A phenylalanine on one of the target's helices offers an aromatic surface between a row of basic side chains and the edge of a β-strand. The target is the bacterial UPF0102 protein A3D19_03615, and the binder is an 88-residue minibinder.

Target sequence: MNQKDVGRLGETIARRYVEHHGYKIIHTNWHCHWGELDIVGSKQKRLYFFEVKTRQTDVLDSVSHHKLKHLFRTIQFYLKKYHHSFENFQVDFIGVELKHDAPKIIHLENVLEERI

Starting binder: MTLRLGFYVRDDDGDLVFLGYQEFNLRSADSERVERIAERYADLAADDDEEYEYNFSQSEDDDNRWLLRIRRVGGDPDDELLIFFQLR

Predicted complex (target, then binder):
Amino acid sequence: MNQKDVGRLGETIARRYVEHHGYKIIHTNWHCHWGELDIVGSKQKRLYFFEVKTRQTDVLDSVSHHKLKHLFRTIQFYLKKYHHSFENFQVDFIGVELKHDAPKIIHLENVLEERI
Amino acid sequence: MTLRLGFYVRDDDGDLVFLGYQEFNLRSADSERVERIAERYADLAADDDEEYEYNFSQSEDDDNRWLLRIRRVGGDPDDELLIFFQLR
């Protein structure tokens, strides 16, 4: 299985996880000039930006500062472009570790808060 | 305690456009902690290739409100990100 197929599998697993936990998916693999958003979903009048990472041994250390800046800019563009009714938003991280028996999922909520 | 961050940009007419808000649940917070959070967002909003200026100020009417303004030096005056902080 090549790197592209692994990433697609990880994103599929993450999408199923998100739906199973009651989120309604609005967009997947959304792109603009500034970057991309893996999964945009909603739950209880809150908008969620889920960033998905697959096959990392340490999911927390895989997000570089430059990627965070691009993500932040991309979210601003998304929010300006889509005049939705959701006022509250947050950024979550979903790590998918592909294992022998079953995937291991690590869901970190509201990651911009975590460092404070 | 709950810290709410309201995100705004300006349109072509200079009017504020609400983007949304985030909320953080904090065990404790004072103006120093709010300032450190504001500095983090100023850093996130700034591209490494560009020069930015920012202004962080506390409301004269409410000690639990602050405003962070971020804009690119030499850019369009209406190209500004505003973040309103409210501690509850």
């Amino acid at each position: 299985m090549n790197q592209k197929d692994v990433g697609r599998l990880g994103e599929t697993i993450a999408r199923r996880y998100v739906e199973h936990h009651g989120y309604k998916i609005i967009h997947t693999n959304w792109h603009c000039h500034w970057g991309e958003l893996d999964i945009v979903g909603s739950k209880q009048k809150r908008l969620y930006f889920f960033e998905v990472k697959t096959r990392q041994t340490d999911v927390l250390d895989s997000v570089s500062h430059h990627k965070l800046k691009h993500l932040f800019r991309t979210i601003q563009f998304y929010l300006k472009k889509y005049h939705h009714s959701f006022e509250n938003f947050q950024v979550d991280f979903i790590g998918v570790e592909l294992k022998h028996d079953a995937p291991k999922i690590i869901h970190l909520e509201n990651v911009l808060e975590e460092r404070i | 305690m709950t810290l709410r961050l309201g995100f705004y940009v300006r349109d072509d007419d200079g009017d504020l456009v609400f983007l949304g808000y985030q909320e953080f649940n904090l065990r404790s917070a004072d103006s120093e902690r709010v300032e450190r959070i504001a500095e983090r967002y100023a850093d996130l909003a700034a591209d490494d290739d560009e020069e930015y200026e920012y202004n962080f100020s506390q409301s004269e009417d409410d000690d639990n409100r602050w405003l962070l303004r971020i804009r690119r030096v030499g850019g369009d005056p209406d190209d500004e990100l505003l973040i309103f902080f409210q501690l509850r």

That phenylalanine is target F72. Binder helix 1 lies against it and reaches target K69 and R73, while binder strand 2 pairs with the target backbone at E87 and F89 and continues toward N110, L112, E113 and I116. All structures and changes in binding described here are computational predictions, not observations.

Each variant is compared with the reference, the best design so far, which is initially the starting binder. Substitutions always refer to the binder.

## Variant 1

F24->L + P77->D. On strand 2, F24 rests against target L112, E113 and I116, while loop residue P77 has no lasting contact.

Predicted affinity is lower, and the reference stands. L24 reaches only target E113, and D77 stays clear of the interface. The smaller side chain probably covers the nonpolar patch less well, though losing the loop proline may also matter.

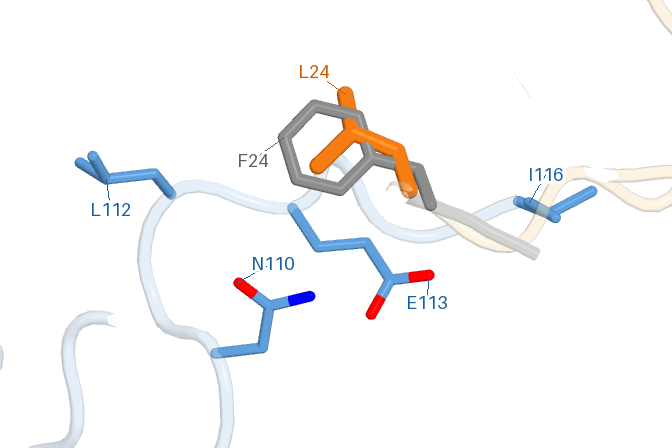
F24->L near target N110, L112, E113 and I116, with the old side chain gray, the new one orange and target residues blue. Throughout, dashed lines are the polar contacts of just the one model drawn; only those that persist from model to model count as bonds in the text.

## Variant 2

F24->I + L44->T. F24 covers target L112, E113 and I116, and L44, on helix 1, sits against target L68 and F72.

The pair is predicted to be strongly deleterious and is dropped. I24 retains only target E113, T44 just grazes target R73, and backbone hydrogen bonds from binder N25, D43 and A45 disappear. Giving up hydrophobic contact in both regions likely loosens the whole interface.

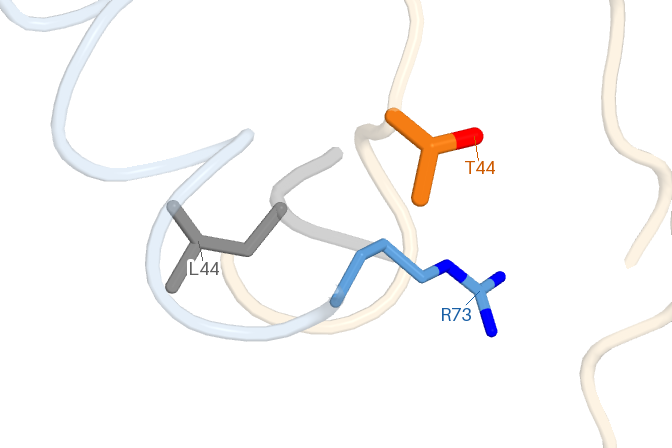
L44->T near target R73, with the old binder laid onto the new pose.

## Variant 3

Y41->F + L44->F. Both helix 1 residues touch target F72, and L44 also meets target L68.

This variant is predicted to bind more weakly, so neither change is kept. Both phenylalanines contact target F72 and L112, but position 44 leaves L68, and binder D43 and A45 lose their backbone hydrogen bonds to target K69 and R73. A ring at 44 may shift the end of the helix out of place.

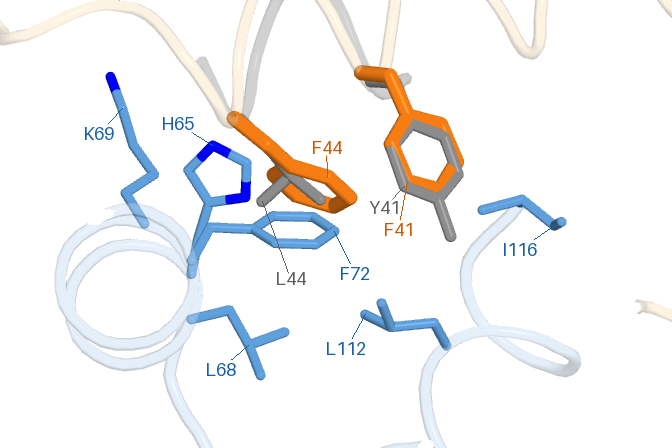
Y41->F + L44->F among target L68, K69, F72 and L112.

## Variant 4

Y41->F + A45->W. Y41 and A45 both lie against target F72, and the A45 backbone hydrogen-bonds to target R73.

The combination is computed to be favorable and becomes the reference. F41 adds target L112, while W45 keeps the backbone bond and spreads over target R73 and Q76. The broad indole plausibly makes up for polar contacts lost at binder D43, D48 and Y52. Since variant 3 also has F41, the difference between the two points to keeping L44, adding W45, or both.

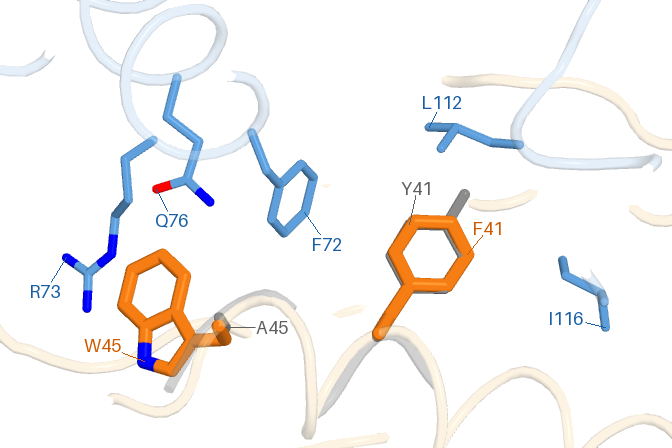
Y41->F + A45->W beside target F72, R73, Q76 and L112.

## Variant 5

Y21->Q + Q22->M. On strand 2, Y21 pairs through its backbone with target E87 and F89 and leans on E87 and N88. Q22 touches target F89.

Predicted affinity is higher, and both substitutions are carried forward. Q21 preserves the pairing and hydrogen-bonds to target N88, M22 extends to target L112, and binder E23 gains a salt bridge with target R46. Neighboring side chains on a strand point in opposite directions, so this pair may suit a polar face at 21 and a nonpolar one at 22.

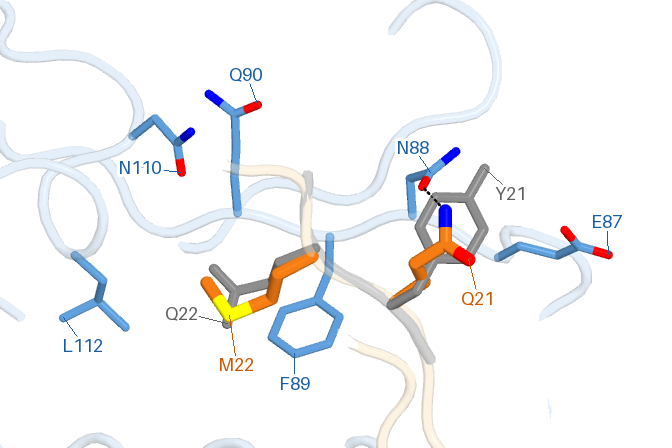
Y21->Q + Q22->M along target E87, N88, F89 and L112.

## Variant 6

L19->F + L44->E. L19, on strand 2, nestles against target Q76, L79 and K80, while L44 contacts target L68, K69 and F72.

Binding is predicted to be much weaker, and the reference is unchanged. The model cannot place this binder reliably, so there are no new contacts to read. A carboxylate beside target L68 and F72 is probably costly to desolvate, even with K69 nearby, and F19 could add crowding.

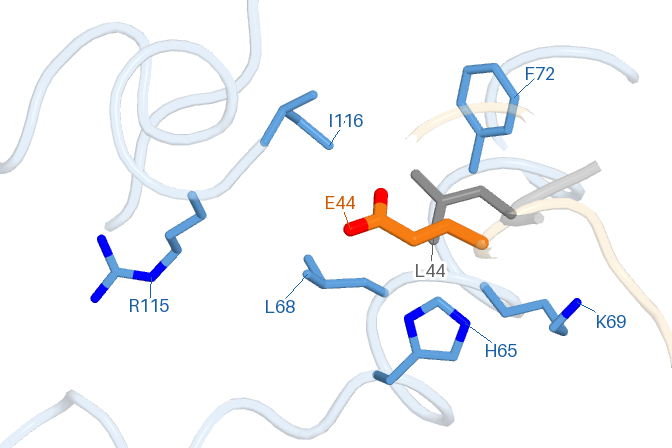
L44->E near target L68, K69 and F72, with the variant laid onto the earlier design's pose.

## Variant 7

F7->I + E23->H. F7, on strand 1, touches target F72 and F89. E23 forms a salt bridge with target R46 and a backbone hydrogen bond to target N110.

The change is predicted to be neutral and is not adopted. I7 holds only target F89, and H23 keeps the backbone bond without the salt bridge. Neither the ring at 7 nor the charge at 23 appears essential.

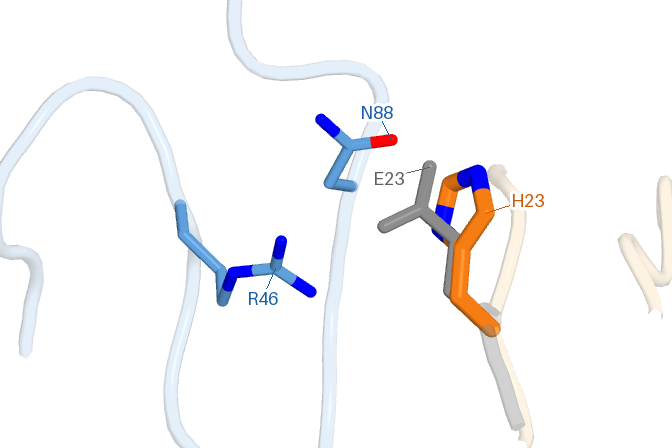
E23->H next to target R46 and N88.

## Variant 8

Q21->I + D43->W. Q21 pairs with the target strand and hydrogen-bonds to target N88. D43, on helix 1, hydrogen-bonds to target H65 and, through its backbone, to target K69.

Predicted affinity is essentially unchanged, so the reference stays. I21 maintains the pairing and trades its side-chain bond for contact with target E87 and N88. W43 retains the hydrogen bonds and adds contact with target K69. Both positions may be tolerant because their backbone interactions survive a change of side chain.

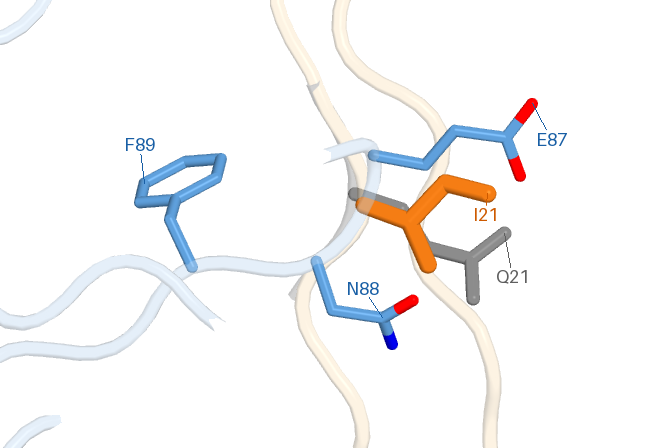
Q21->I beside target E87, N88 and F89.

## Variant 9

F7->Y + M22->Q. F7 meets target F72 and F89, and M22 bridges target F89 and L112.

These substitutions are computed to be unfavorable and are discarded. Each new residue keeps only target F89, and the salt bridge from binder E23 to target R46 is lost. Adding polar groups at both positions probably weakens a shared hydrophobic cluster.

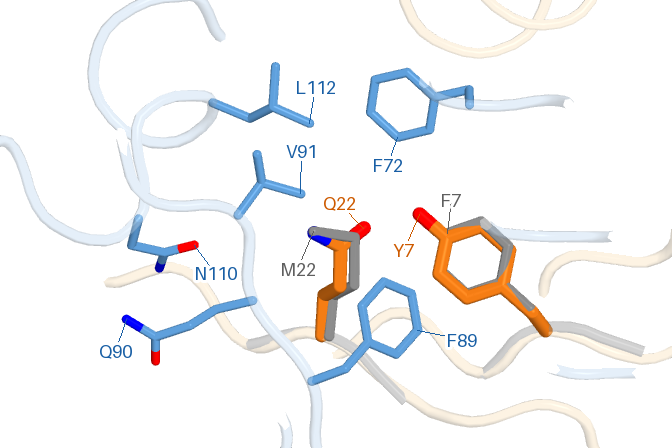
F7->Y + M22->Q around target F72, F89 and L112.

## Variant 10

Q21->V + M22->N. Q21 bonds to the target strand and the N88 side chain, while M22 lies on target F89 and L112.

The variant is predicted to bind about as tightly as the reference, which is retained. V21 keeps the strand pairing. N22 gives up target L112 but hydrogen-bonds to target N110 and the F89 backbone. A polar residue thus seems acceptable at 22 if it finds partners, although the strand-favoring valine may also compensate.

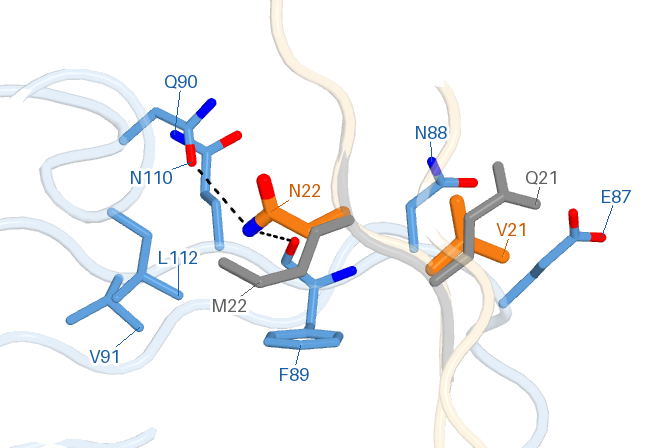
Q21->V + M22->N along target E87, N88, F89, N110 and L112.

## Variant 11

F24->L + N25->H. F24 spans target L112, E113 and I116, and the N25 backbone hydrogen-bonds to target E113.

The net effect is predicted to be neutral, and neither edit is kept. L24 loses target I116 but, unlike in variant 1, holds L112. H25 keeps the backbone bond and adds side-chain contact and hydrogen bonding with target E113, which may offset the smaller residue at 24.

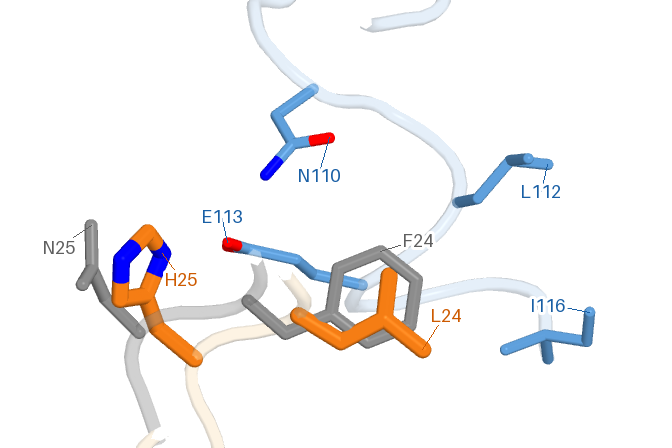
F24->L + N25->H near target N110, L112, E113 and I116.

## Variant 12

M22->P + F24->I. These strand 2 residues share target L112, with M22 also touching target F89 and F24 reaching target E113 and I116.

Predicted affinity is far lower, and the variant is set aside. No dependable bound structure emerges. Proline lacks an amide hydrogen and restricts the backbone, so it likely distorts the strand right beside its pairing with the target. I24 may compound the damage.

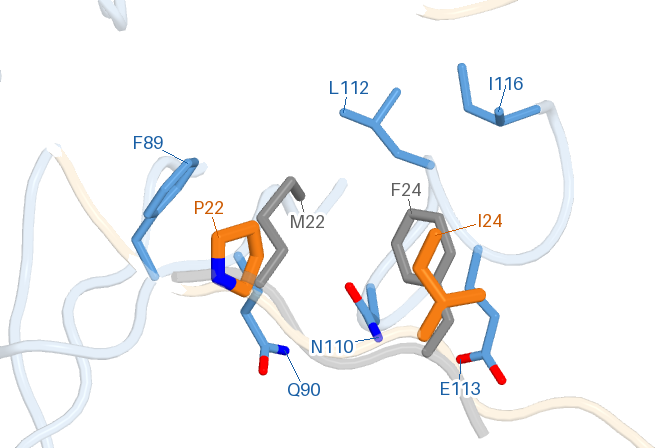
M22->P + F24->I near target F89, L112, E113 and I116, with the variant laid onto the earlier design's pose.

## Variant 13

Q21->F + M22->R. Q21 pairs with target E87 and F89 and bonds to N88, while M22 contacts target F89 and L112.

The pair is computed to be highly unfavorable and is not retained. The binder's position on the target is again uncertain. Position 21 has already accommodated tyrosine, so the likelier cause is R22, which would put a long, charged side chain into a largely nonpolar space.

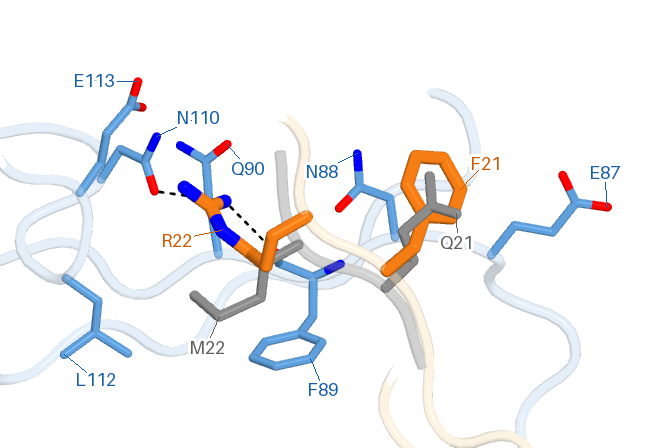
Q21->F + M22->R by target E87, N88, F89 and L112.

## Variant 14

M22->Q + E32->A. M22 rests on target F89 and L112, whereas E32, on helix 1, makes no persistent contact.

This design is predicted to bind more weakly, leaving the reference in place. Q22 loses target L112, and A32 remains out of contact. Together with variant 9, this suggests that glutamine gives up methionine's hydrophobic reach without finding the hydrogen bonds that asparagine does.

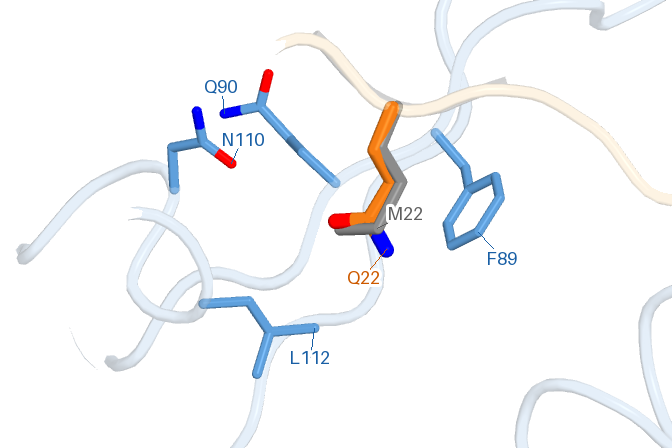
M22->Q near target F89, N110 and L112.

## Variant 15

F7->Y + R40->A. F7 touches target F72 and F89. R40, on helix 1, lies along target I116 and hydrogen-bonds to its backbone.

The substitutions are predicted to be deleterious and are left behind. Y7 keeps both aromatic neighbors, but A40 no longer engages the target, and binder W45 loses its backbone bond to target R73. Binder R33 picks up the target I116 backbone, apparently without making up the loss. The hydroxyl on Y7 could also carry a cost.

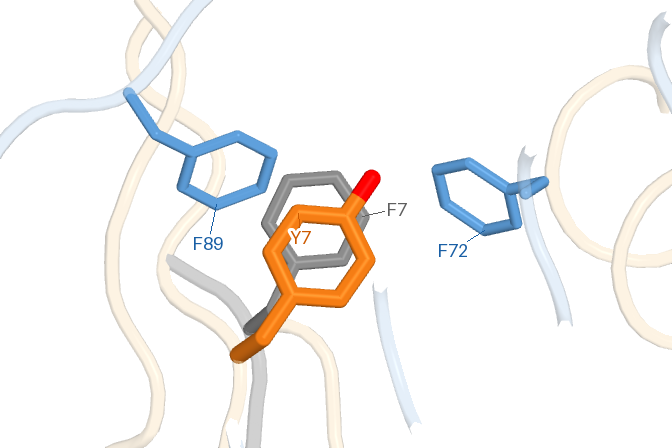
F7->Y beside target F72 and F89.

## Variant 16

R33->L + Y52->D. R33, on helix 1, has no stable contact in the reference, and Y52, on strand 3, only brushes target R73.

Predicted affinity falls sharply, so the reference holds. The model finds no trustworthy binding arrangement, and the sparse original contacts do not explain why. One possibility is that aspartate, a poor strand former, destabilizes the binder's own fold when it replaces a large aromatic residue.

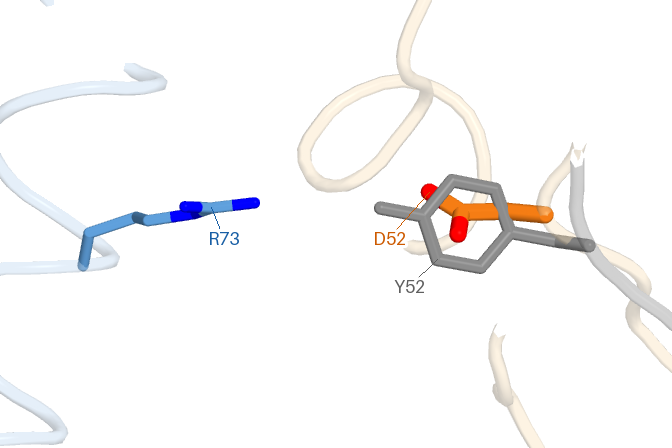
Y52->D near target R73, with the variant laid onto the earlier design's pose.

## Variant 17

F7->N + F18->V. F7 contacts target F72 and F89, and F18, on strand 2, lies against target E87.

The result is computed to be unfavorable, and the variant is dropped. N7 only skims target F72, Q76 and F89, while V18 leaves target E87 and scarcely reaches H83. Removing both rings probably sacrifices buried surface with little in return.

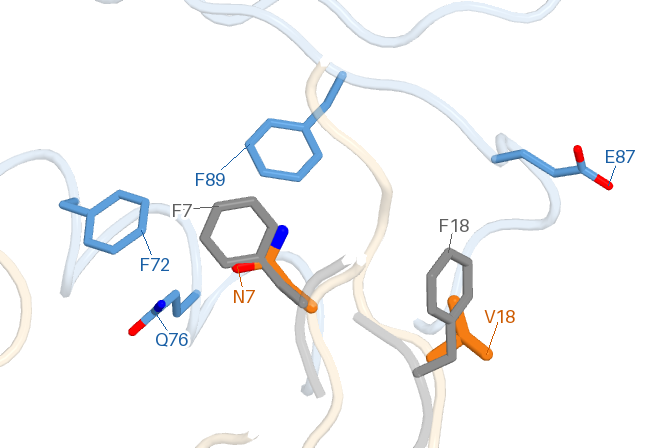
F7->N + F18->V among target F72, Q76, E87 and F89.

## Variant 18

F7->N + R40->F. F7 sits against target F72 and F89, while R40 contacts target I116 and bonds to its backbone.

This pair is predicted to be beneficial and becomes the reference. N7 hydrogen-bonds to target Q76 and touches F89, and binder M22 shifts from target L112 to F72. F40 covers target R115 and I116, surface that a ring can bury and alanine cannot. N7 also appears in the unfavorable variant 17, so the gain may depend on F40, on keeping F18, or on the new hydrogen bond.

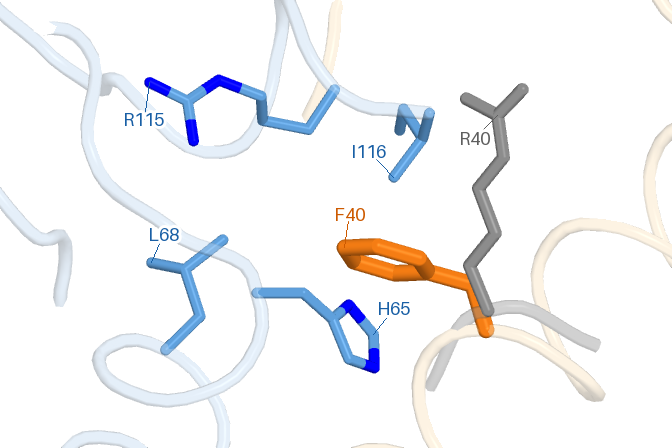
R40->F near target H65, L68, R115 and I116.

## The resulting design

Variant 18 is the best design overall, carrying F7->N + Y21->Q + Q22->M + R40->F + Y41->F + A45->W. It is predicted to bind much more tightly than the starting binder, and its interface is modelled with confidence.

Final binder: MTLRLGNYVRDDDGDLVFLGQMEFNLRSADSERVERIAEFFADLWADDDEEYEYNFSQSEDDDNRWLLRIRRVGGDPDDELLIFFQLR

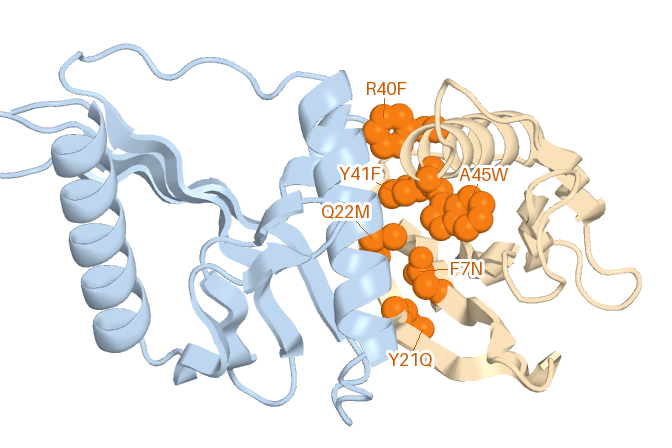
The whole final complex, with the target pale blue, the binder pale orange and side chains that differ from the start as orange spheres.

## What this target wants

The predictions favor an intact binder strand that pairs with target E87 and F89 and continues with backbone bonds to target N110 and E113. Binder position 21 accepts several side chains, including glutamine, isoleucine and valine. Position 22 is more selective: methionine suits the surface around target F72, F89 and L112, and asparagine appears tolerable when it forms hydrogen bonds. Phenylalanine at 24 gives the fullest coverage of target L112, E113 and I116.

On the binder helix, the favored arrangement is leucine at 44 against target L68 and F72, phenylalanine at 41 between target F72 and L112, tryptophan at 45 by target R73, and phenylalanine at 40 over target R115 and I116. Binder positions 23 and 43 appear more forgiving, and 7 can be polar in a setting where it bonds to target Q76.

The predictions argue against replacing L44, placing proline, arginine or glutamine at 22, using isoleucine at 24 or tyrosine at 7, and shrinking the side chains at 18 or 40. They also advise caution at 33 and 52, despite the little contact these positions made when they were changed. Because every variant changes a pair of residues, these preferences are inferences from combinations.